Nanobody substitutions against a Paraburkholderia caballeronis acyl carrier protein

The target was the acyl carrier protein/NADH dehydrogenase (ubiquinone) 1 alpha/beta subcomplex 1.

Target sequence: MDAQSQPAPPLPQTVFDIVAMVLRCDAASLSSTTHLFNDLHVDSLNALEILIELEDAFAIEIGTDDAKKMQTLADVVALVTRMRAQPAQ

Starting nanobody, numbered sequentially like the target: QVQLQESGGGLVQPGGSLRLSCIASGRISSINIMGWFRQVPGKERTFVSGIRASGDRTYYVNSVKGRFTISRDRAKNTVYLQMNSLKPEDTAVYYCAAYDSDTNEQYWGQGTQVTVSS

A model of the two together, with the target as the first chain:
């Protein structure tokens, strides 16, 4: 049985902090199942604000087609994870 | 604290062109993005296009890609939306919007009517 000592990167907390900053809510109240529109009532300008803050924080580009698929915070984390795994163009 | 003034709306035939302008004034140094939204009576405002204050990053809803071009003139604090190949479905009130990332404040213009009709 080999020792494994390296934890996964803490990317989800950074996403939650960004969303909380834009929406002026407590990041500790957020979870992976929190829904951007049904639970947090994000409108189209707030959605754009979250998108550009994520782009800046992670040095990625998020297309508007991908942004439409972000429903829960888990969706946002998955999108950012996927975008960071690809070289920026 | 930030004022947005739109102009350039009007009546045009299908296939025609219009250019919208939005002049920003006031405390604009922390405005991080400006853009355009549109609203048809009885429906919510929807995103059309946006442009970063810091560079050439632009955003478009798919229904306008290839037909609309957003641009800015930094010296005039003005954002433009060039609308080509206009369709009746583009008929709406177009609103300029701005987001201040330091204060998390949203600013909106009063809107300009675009009507595409034969």
């Amino acid at each position: 049985m080999d020792a494994q000592s390296q934890p996964a990167p803490p990317l989800p907390q950074t996403v939650f902090d960004i969303v909380a900053m834009v929406l002026r809510c407590d990041a500790a109240s957020l979870s992976s199942t929190t829904h951007l529109f049904n639970d947090l009532h994000v409108d189209s300008l707030n959605a754009l604000e979250i998108l550009i803050e994520l782009e800046d924080a992670f040095a990625i580009e998020i297309g508007t087609d991908d942004a439409k698929k972000m429903q829960t915070l888990a969706d946002v984390v998955a999108l950012v994870t996927r975008m960071r795994a690809q070289p920026a163009q | 604290q930030v004022q947005l003034q739109e102009s350039g709306g009007g009546l045009v035939q299908p296939g025609g062109s219009l250019r919208l302008s939005c002049i920003a004034s006031g405390r604009i140094s922390s405005i991080n993005i400006m853009g355009w939204f549109r609203q048809v009576p009885g429906k919510e405002r929807t995103f059309v296009s946006g442009i970063r204050a810091s560079g050439d990053r632009t955003y478009y809803v798919n229904s306008v890609k290839g037909r609309f071009t957003i641009s800015r003139d930094r010296a005039k604090n003005t954002v433009y939306l060039q609308m080509n190949s206009l369709k009746p479905e583009d008929t709406a009130v177009y609103y300029c919007a701005a987001y201040d990332s330091d204060t998390n404040e949203q600013y909106w213009g009063q809107g300009t009517q675009v009507t595409v009709s034969s």

All structures and binding effects below were computed, and none has been tested experimentally.

1. Y99E/T103W was a poorer predicted binder than the starting design, the first incumbent. In the binder's CDR3, Tyr99 had rested against target Glu49 and Ile52. Glu99 left Ile52 and brought a negative charge close to Glu49, a plausible source of repulsion. Trp103 covered Glu49 and Ile52 but gave up Thr103's backbone hydrogen bond to target Arg24. Either substitution could have contributed.

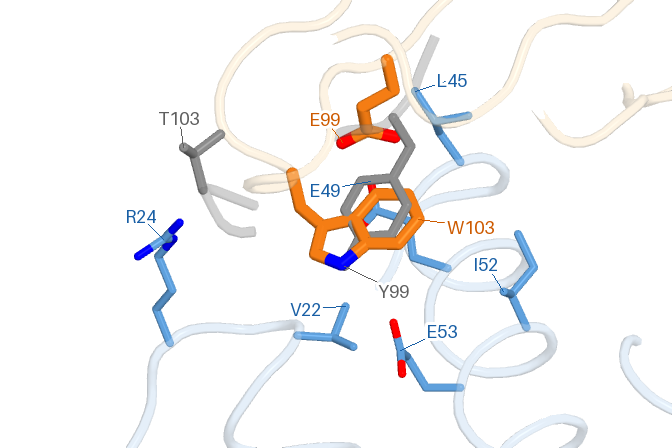
Y99E/T103W near target Arg24, Glu49 and Ile52, with old side chains gray, new ones orange and target residues blue. Dashes in these pictures mark polar contacts in a single prediction; only those that persist from model to model count as bonds in the text.

2. Y99V left predicted binding essentially unchanged. Valine kept the contact with target Glu49 and traded Ile52 for Leu45, while binder Asn104 lost its backbone hydrogen bond to target Arg24. A small nonpolar side chain could apparently stand in for the ring.

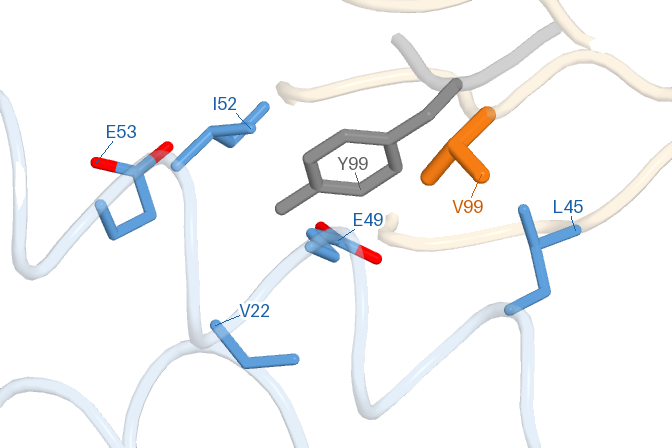
Y99V with target Leu45, Glu49 and Ile52.

3. Y99H was predicted to impair binding. Histidine touched target Leu45 and hydrogen-bonded to Asn46 and Glu49, but the nanobody shifted. In CDR2, Arg52 lost its salt bridge to target Glu55 and Arg57 lost contact with target Glu61. The new polar bonds probably did not repay that disruption.

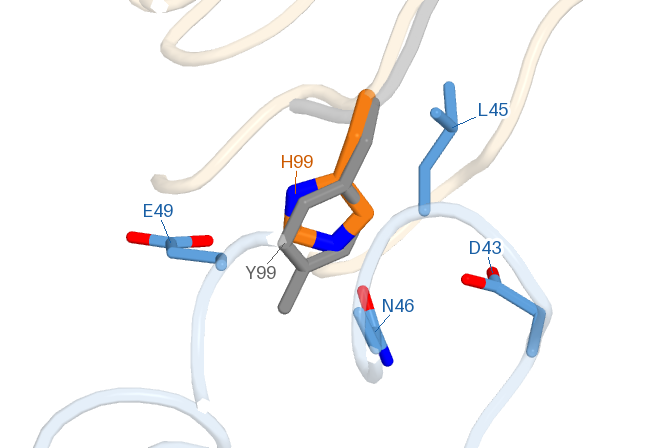
Y99H with target Leu45, Asn46 and Glu49, the old binder overlaid on the new pose.

4. N32E/I33L/R52S/N104P gave a far poorer predicted binder. The complex could not be modeled reliably, so only the original contacts were informative. In CDR1, Asn32 and Ile33 had lain against target Ile52. Binder Arg52 had formed salt bridges with target Glu55 and Asp56, which serine cannot make. Asn104 had hydrogen-bonded to target Met21 and Arg24, and proline has neither its side-chain amide nor a backbone NH.

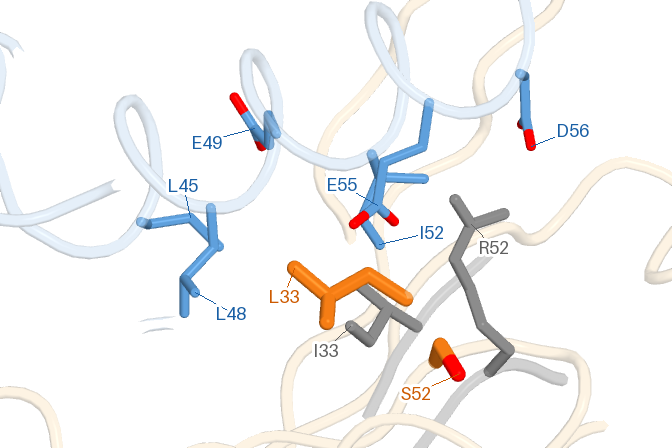
I33L and R52S with target Leu48, Ile52, Glu55 and Asp56.

5. R52M/S101T was predicted to impair binding severely, and its placement on the target was uncertain. Methionine offers length but no charge to pair with target Glu55 and Asp56. Since binder Ser101 had only grazed target Glu53, losing the arginine was the likelier cause, though it was not tested alone.

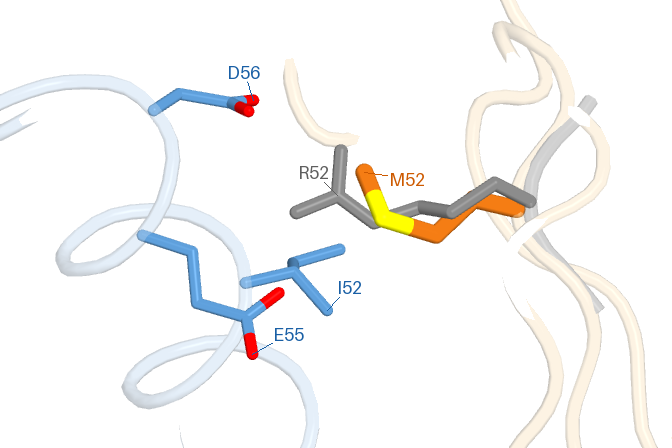
R52M with target Ile52, Glu55 and Asp56, the variant overlaid on the earlier pose.

6. Y59F/S101Y/E105R made a poorer predicted binder. Without its hydroxyl, CDR2 residue 59 lost the hydrogen bond to target Glu55 and settled against Leu48, Leu51, Ile52 and Thr64. Binder Tyr101 reached target Arg24, but Arg105 found no stable partner in place of Glu105's salt bridge to that residue. The pose moved, also separating binder Arg52 from Glu55. These polar losses may have outweighed the added packing.

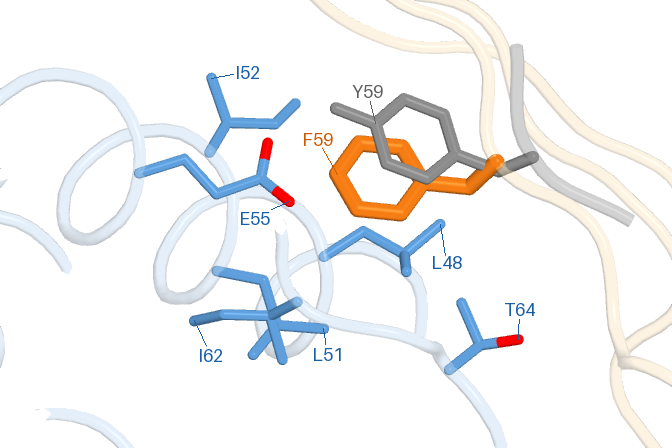
Y59F with target Leu48, Leu51, Ile52, Glu55 and Thr64.

7. T103D was predicted to improve binding and became the incumbent. Threonine's backbone hydrogen bond to target Arg24 gave way to only a marginal contact from aspartate. Attraction between the opposite charges may have helped, but the contacts did not explain the gain.

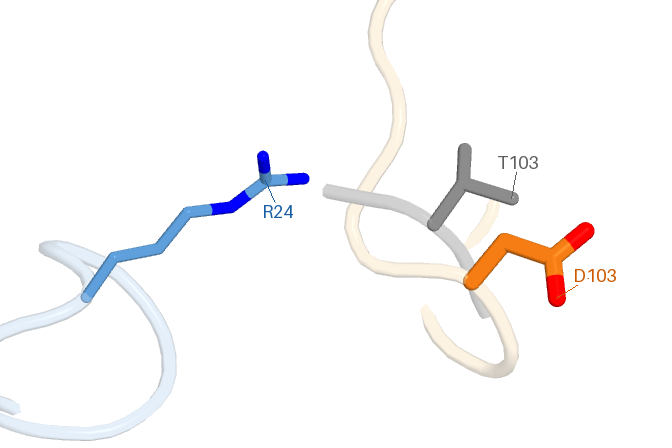
T103D beside target Arg24.

8. I33V/A53L/Y99K/E105F was a better predicted binder, and all four substitutions were carried forward. Lys99 kept tyrosine's contacts with target Glu49 and Ile52 and turned a hydrogen bond with Glu53 into a salt bridge. Phe105 gave up glutamate's pairing with target Arg24 to spread across Leu45, Leu48, Glu49 and Ile52, its backbone bonding to Glu49. Binder Val33 retained target Ile52 but not Leu48, and binder Leu53, like the alanine before it, made no lasting contact. Charge pairing beside a covered hydrophobic patch was a plausible explanation, although no substitution could be credited individually.

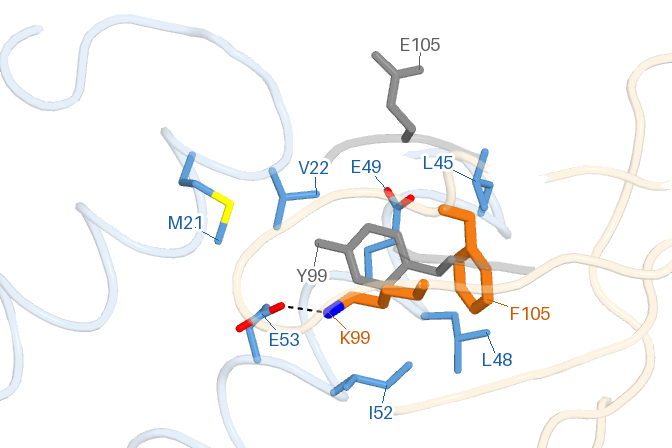
Y99K and E105F with target Leu45, Leu48, Glu49, Ile52 and Glu53.

9. With S101R/D102S, predicted binding stayed about level, and the incumbent stood. Arg101 only brushed target Glu53 and Asp56. Ser102 preserved the backbone hydrogen bond to Glu53 without Asp102's nearby negative charge, while binder framework residue Phe47 lost its packing against target Ser44.

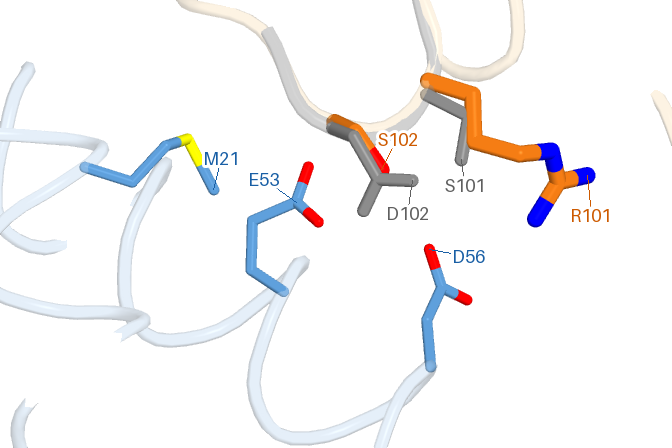
S101R/D102S with target Met21, Glu53 and Asp56.

10. S101R alone was a much poorer predicted binder. The nanobody shifted, residue 101 left the edge of target Glu53 for a backbone hydrogen bond to Arg24, and binder Phe47 lost both its packing and its backbone bond with target Ser44. Comparison with variant 9 suggested that arginine was tolerated here only once the neighboring Asp102 was replaced.

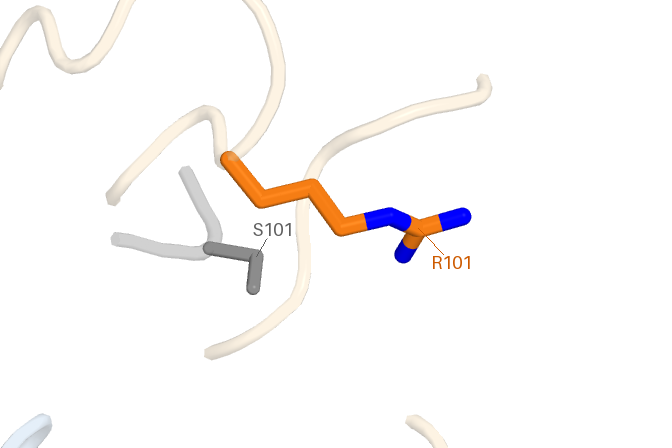
S101R, with the old binder overlaid on the new pose and no target residue near enough to draw.

11. R52G/Y59N/N104Q/F105I was predicted to impair binding heavily. Gly52 lost the salt bridges to target Glu55 and Asp56, and Asn59 lost tyrosine's contacts with Leu48, Leu51 and Glu55. Gln104 lay against target Met21, Val22 and Arg24 without asparagine's hydrogen bonds, while Ile105 left the hydrophobic patch. With so much removed and the pose displaced, no single cause could be identified.

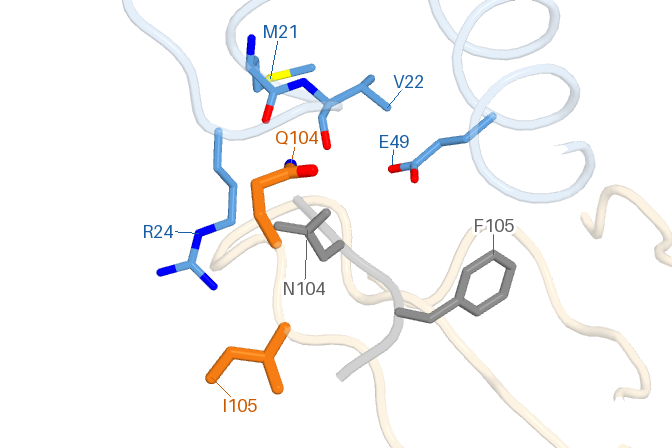
N104Q and F105I with target Met21, Val22, Arg24 and Glu49, the old binder overlaid on the new pose.

12. D100L/S101G/D102G/F105W produced a far poorer predicted binder, with no dependable model of the complex. Binder residues 100 to 102 had bordered target Glu53, and Phe105 had covered Leu45, Leu48 and Ile52. Adjacent glycines may have loosened CDR3, or tryptophan may have fitted poorly, but the leucine could equally have been responsible.

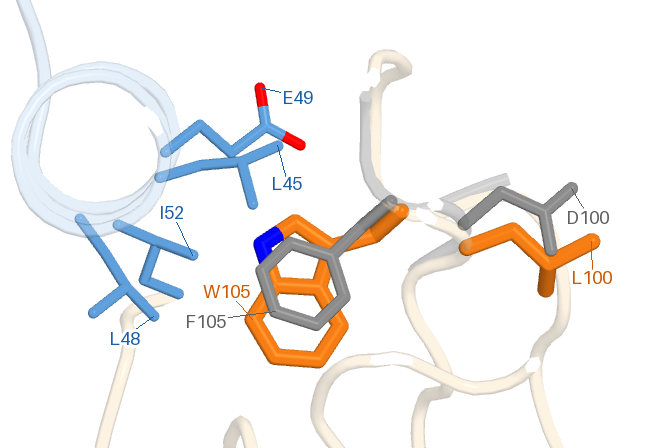
F105W and D100L with target Leu45, Leu48, Glu49 and Ile52.

13. N32Y/D102E/F105Y was also predicted to impair binding greatly. In a shifted pose, Tyr32 hydrogen-bonded to target Glu49, whereas Asn32 had bonded to Asp56. Glu102 lost the backbone bond to target Glu53, and Tyr105 lost phenylalanine's contacts. A hydroxyl can be costly to bury against nonpolar residues, though the accompanying substitutions left that explanation uncertain.

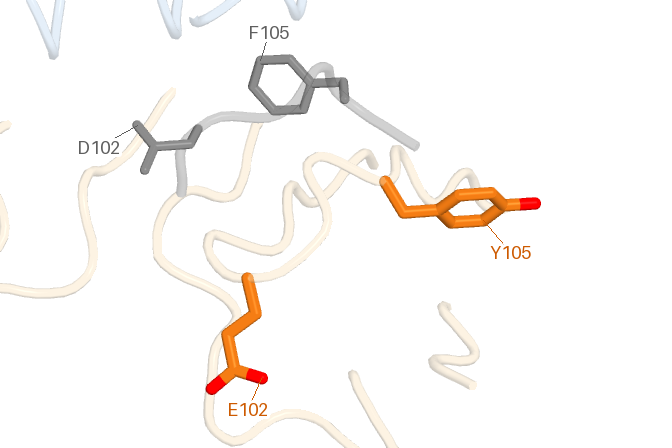
F105Y and D102E, with the old binder overlaid on the new pose and no target residue near enough to draw.

14. D100L by itself was a far poorer predicted binder and could not be placed with confidence. Asp100 had been only on the fringe of target Glu53, so direct contacts did not account for the loss. An effect on CDR3 conformation was possible.

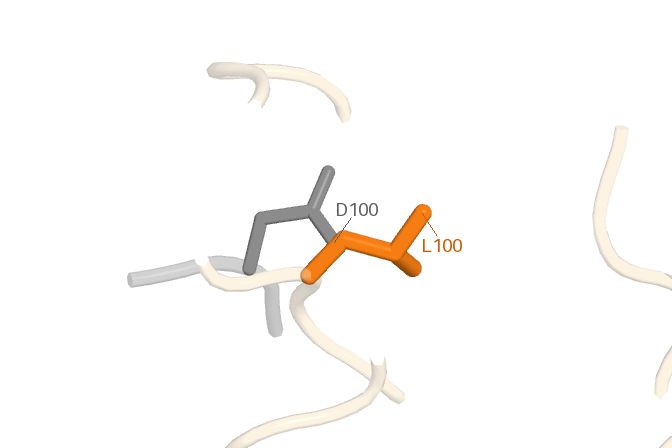
D100L, with the variant overlaid on the earlier pose and no target residue near enough to draw.

15. S101R/D102S/D103S had little net effect on predicted binding and was not kept. Ser102 maintained the backbone bond to target Glu53, and Arg101 remained peripheral. Ser103 surrendered the salt bridge that Asp103 now made with target Arg24, and binder Lys99 slipped off target Ile52. The similar result of variant 9 suggested that this bridge was dispensable.

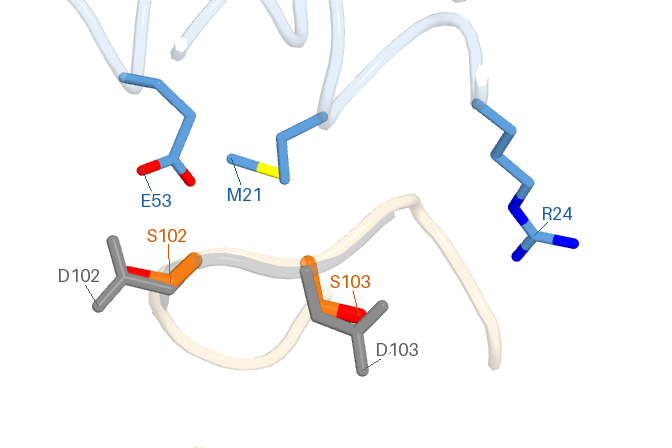
D102S and D103S with target Met21, Arg24 and Glu53.

16. D100L/D102S was predicted to improve binding and became the incumbent. Leu100, like aspartate, scarcely reached target Glu53. Ser102 kept the backbone hydrogen bond to that residue and removed the adjacent like charge, probably easing repulsion. The contrast with variant 14 was striking: the effect of Leu100 depended on residue 102. D102S was never tested alone, so leucine's share of the gain remained unknown.

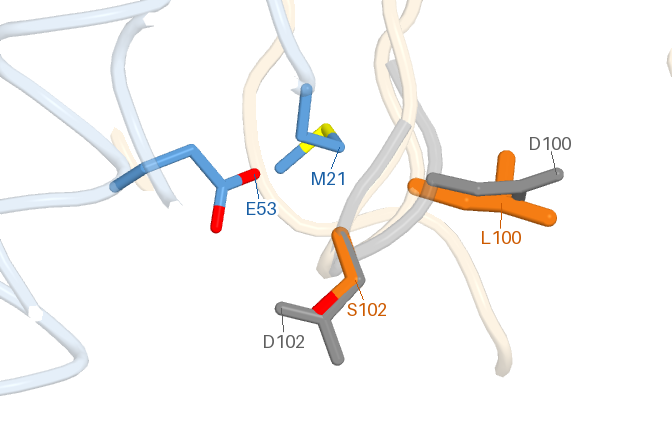
D100L/D102S with target Met21 and Glu53.

17. S101R on this incumbent made no appreciable difference to predicted binding and was not retained. Arginine replaced serine's glancing contact with target Glu53 with a salt bridge to Asp56. It was again tolerated beside Ser102, but the bridge was not sufficient for a gain, perhaps because pairing charges also costs them hydration.

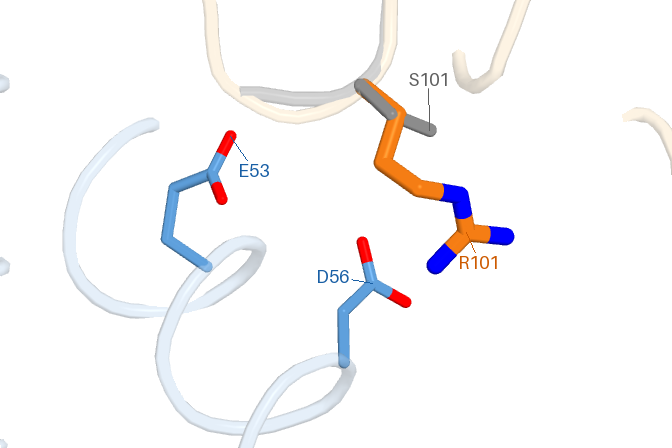
S101R with target Glu53 and Asp56.

18. M34V/S101R/D103S was a better predicted binder and replaced the incumbent. Arg101 again paired with target Asp56. Asp103 had by now drifted to the edge of target Glu53, and Ser103 made a backbone hydrogen bond there while removing another negative charge. CDR1 residue 34 had no persistent target contact before or after. Given variant 17, the gain appeared to require D103S, M34V or both.

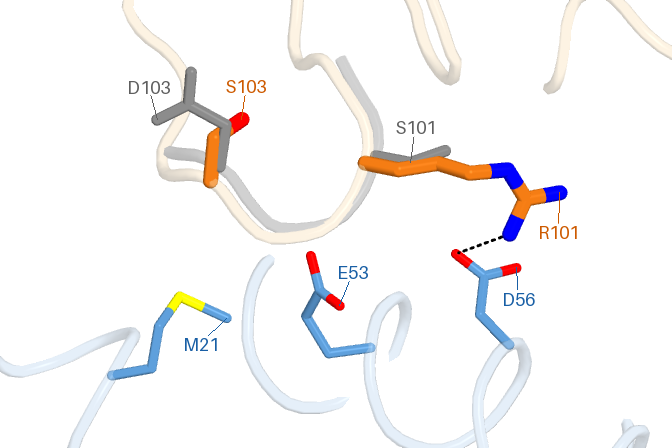
D103S and S101R with target Met21, Glu53 and Asp56.

19. K99N was predicted to impair binding sharply. The shorter, neutral asparagine lost the salt bridge to target Glu53 and hardly reached Glu49 and Ile52. Binder Asn104 also lost its hydrogen bonds to target Val22 and Glu49. Lysine probably supplied both charge and a nonpolar stem, and helped position the rest of CDR3.

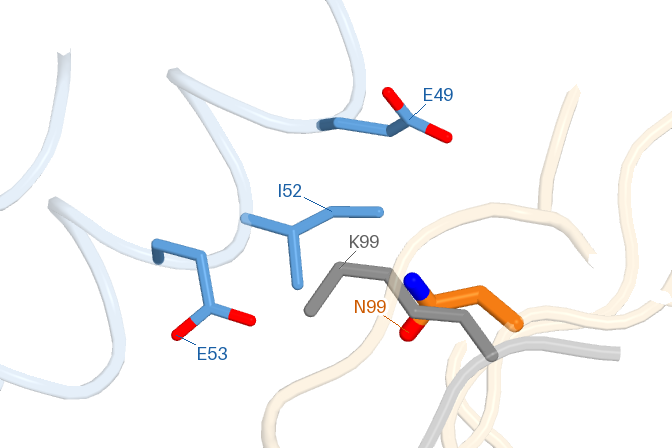
K99N with target Glu49, Ile52 and Glu53.

Variant 18 was the best overall, a far better predicted binder than the start, with a confidently modeled interface. Its net substitutions were I33V/M34V/A53L/Y99K/D100L/S101R/D102S/T103S/E105F.

Final sequence: QVQLQESGGGLVQPGGSLRLSCIASGRISSINVVGWFRQVPGKERTFVSGIRLSGDRTYYVNSVKGRFTISRDRAKNTVYLQMNSLKPEDTAVYYCAAKLRSSNFQYWGQGTQVTVSS

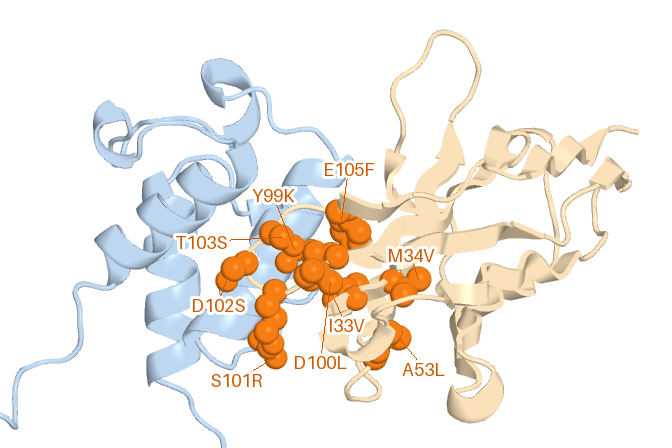
The final complex, with the target pale blue, the binder pale orange and side chains differing from the start as orange spheres.

The predictions favored nonpolar cover for the target's helical patch of Leu45, Leu48, Leu51 and Ile52, supplied by binder Phe105, Tyr59 and Val33 with framework Phe37, Phe47 and Trp108. For the neighboring acids they favored long cationic side chains: binder Lys99 for target Glu53, Arg52 for Glu55 and Asp56, and Arg57 for Glu55. Binder Tyr59 and Asn104 added hydrogen bonds to target Glu55 and Glu49, respectively. Small neutral serines at binder positions 102 and 103 suited the backbone's approach to target Glu53, whereas a salt bridge to target Arg24 appeared optional.

The predictions argued against acidic side chains close to target Glu49 or Glu53, histidine or asparagine at binder position 99, and introducing Leu100 or Arg101 while Asp102 remained. They also favored keeping binder Arg52, Tyr59 and Phe105, although those were only ever replaced alongside other substitutions.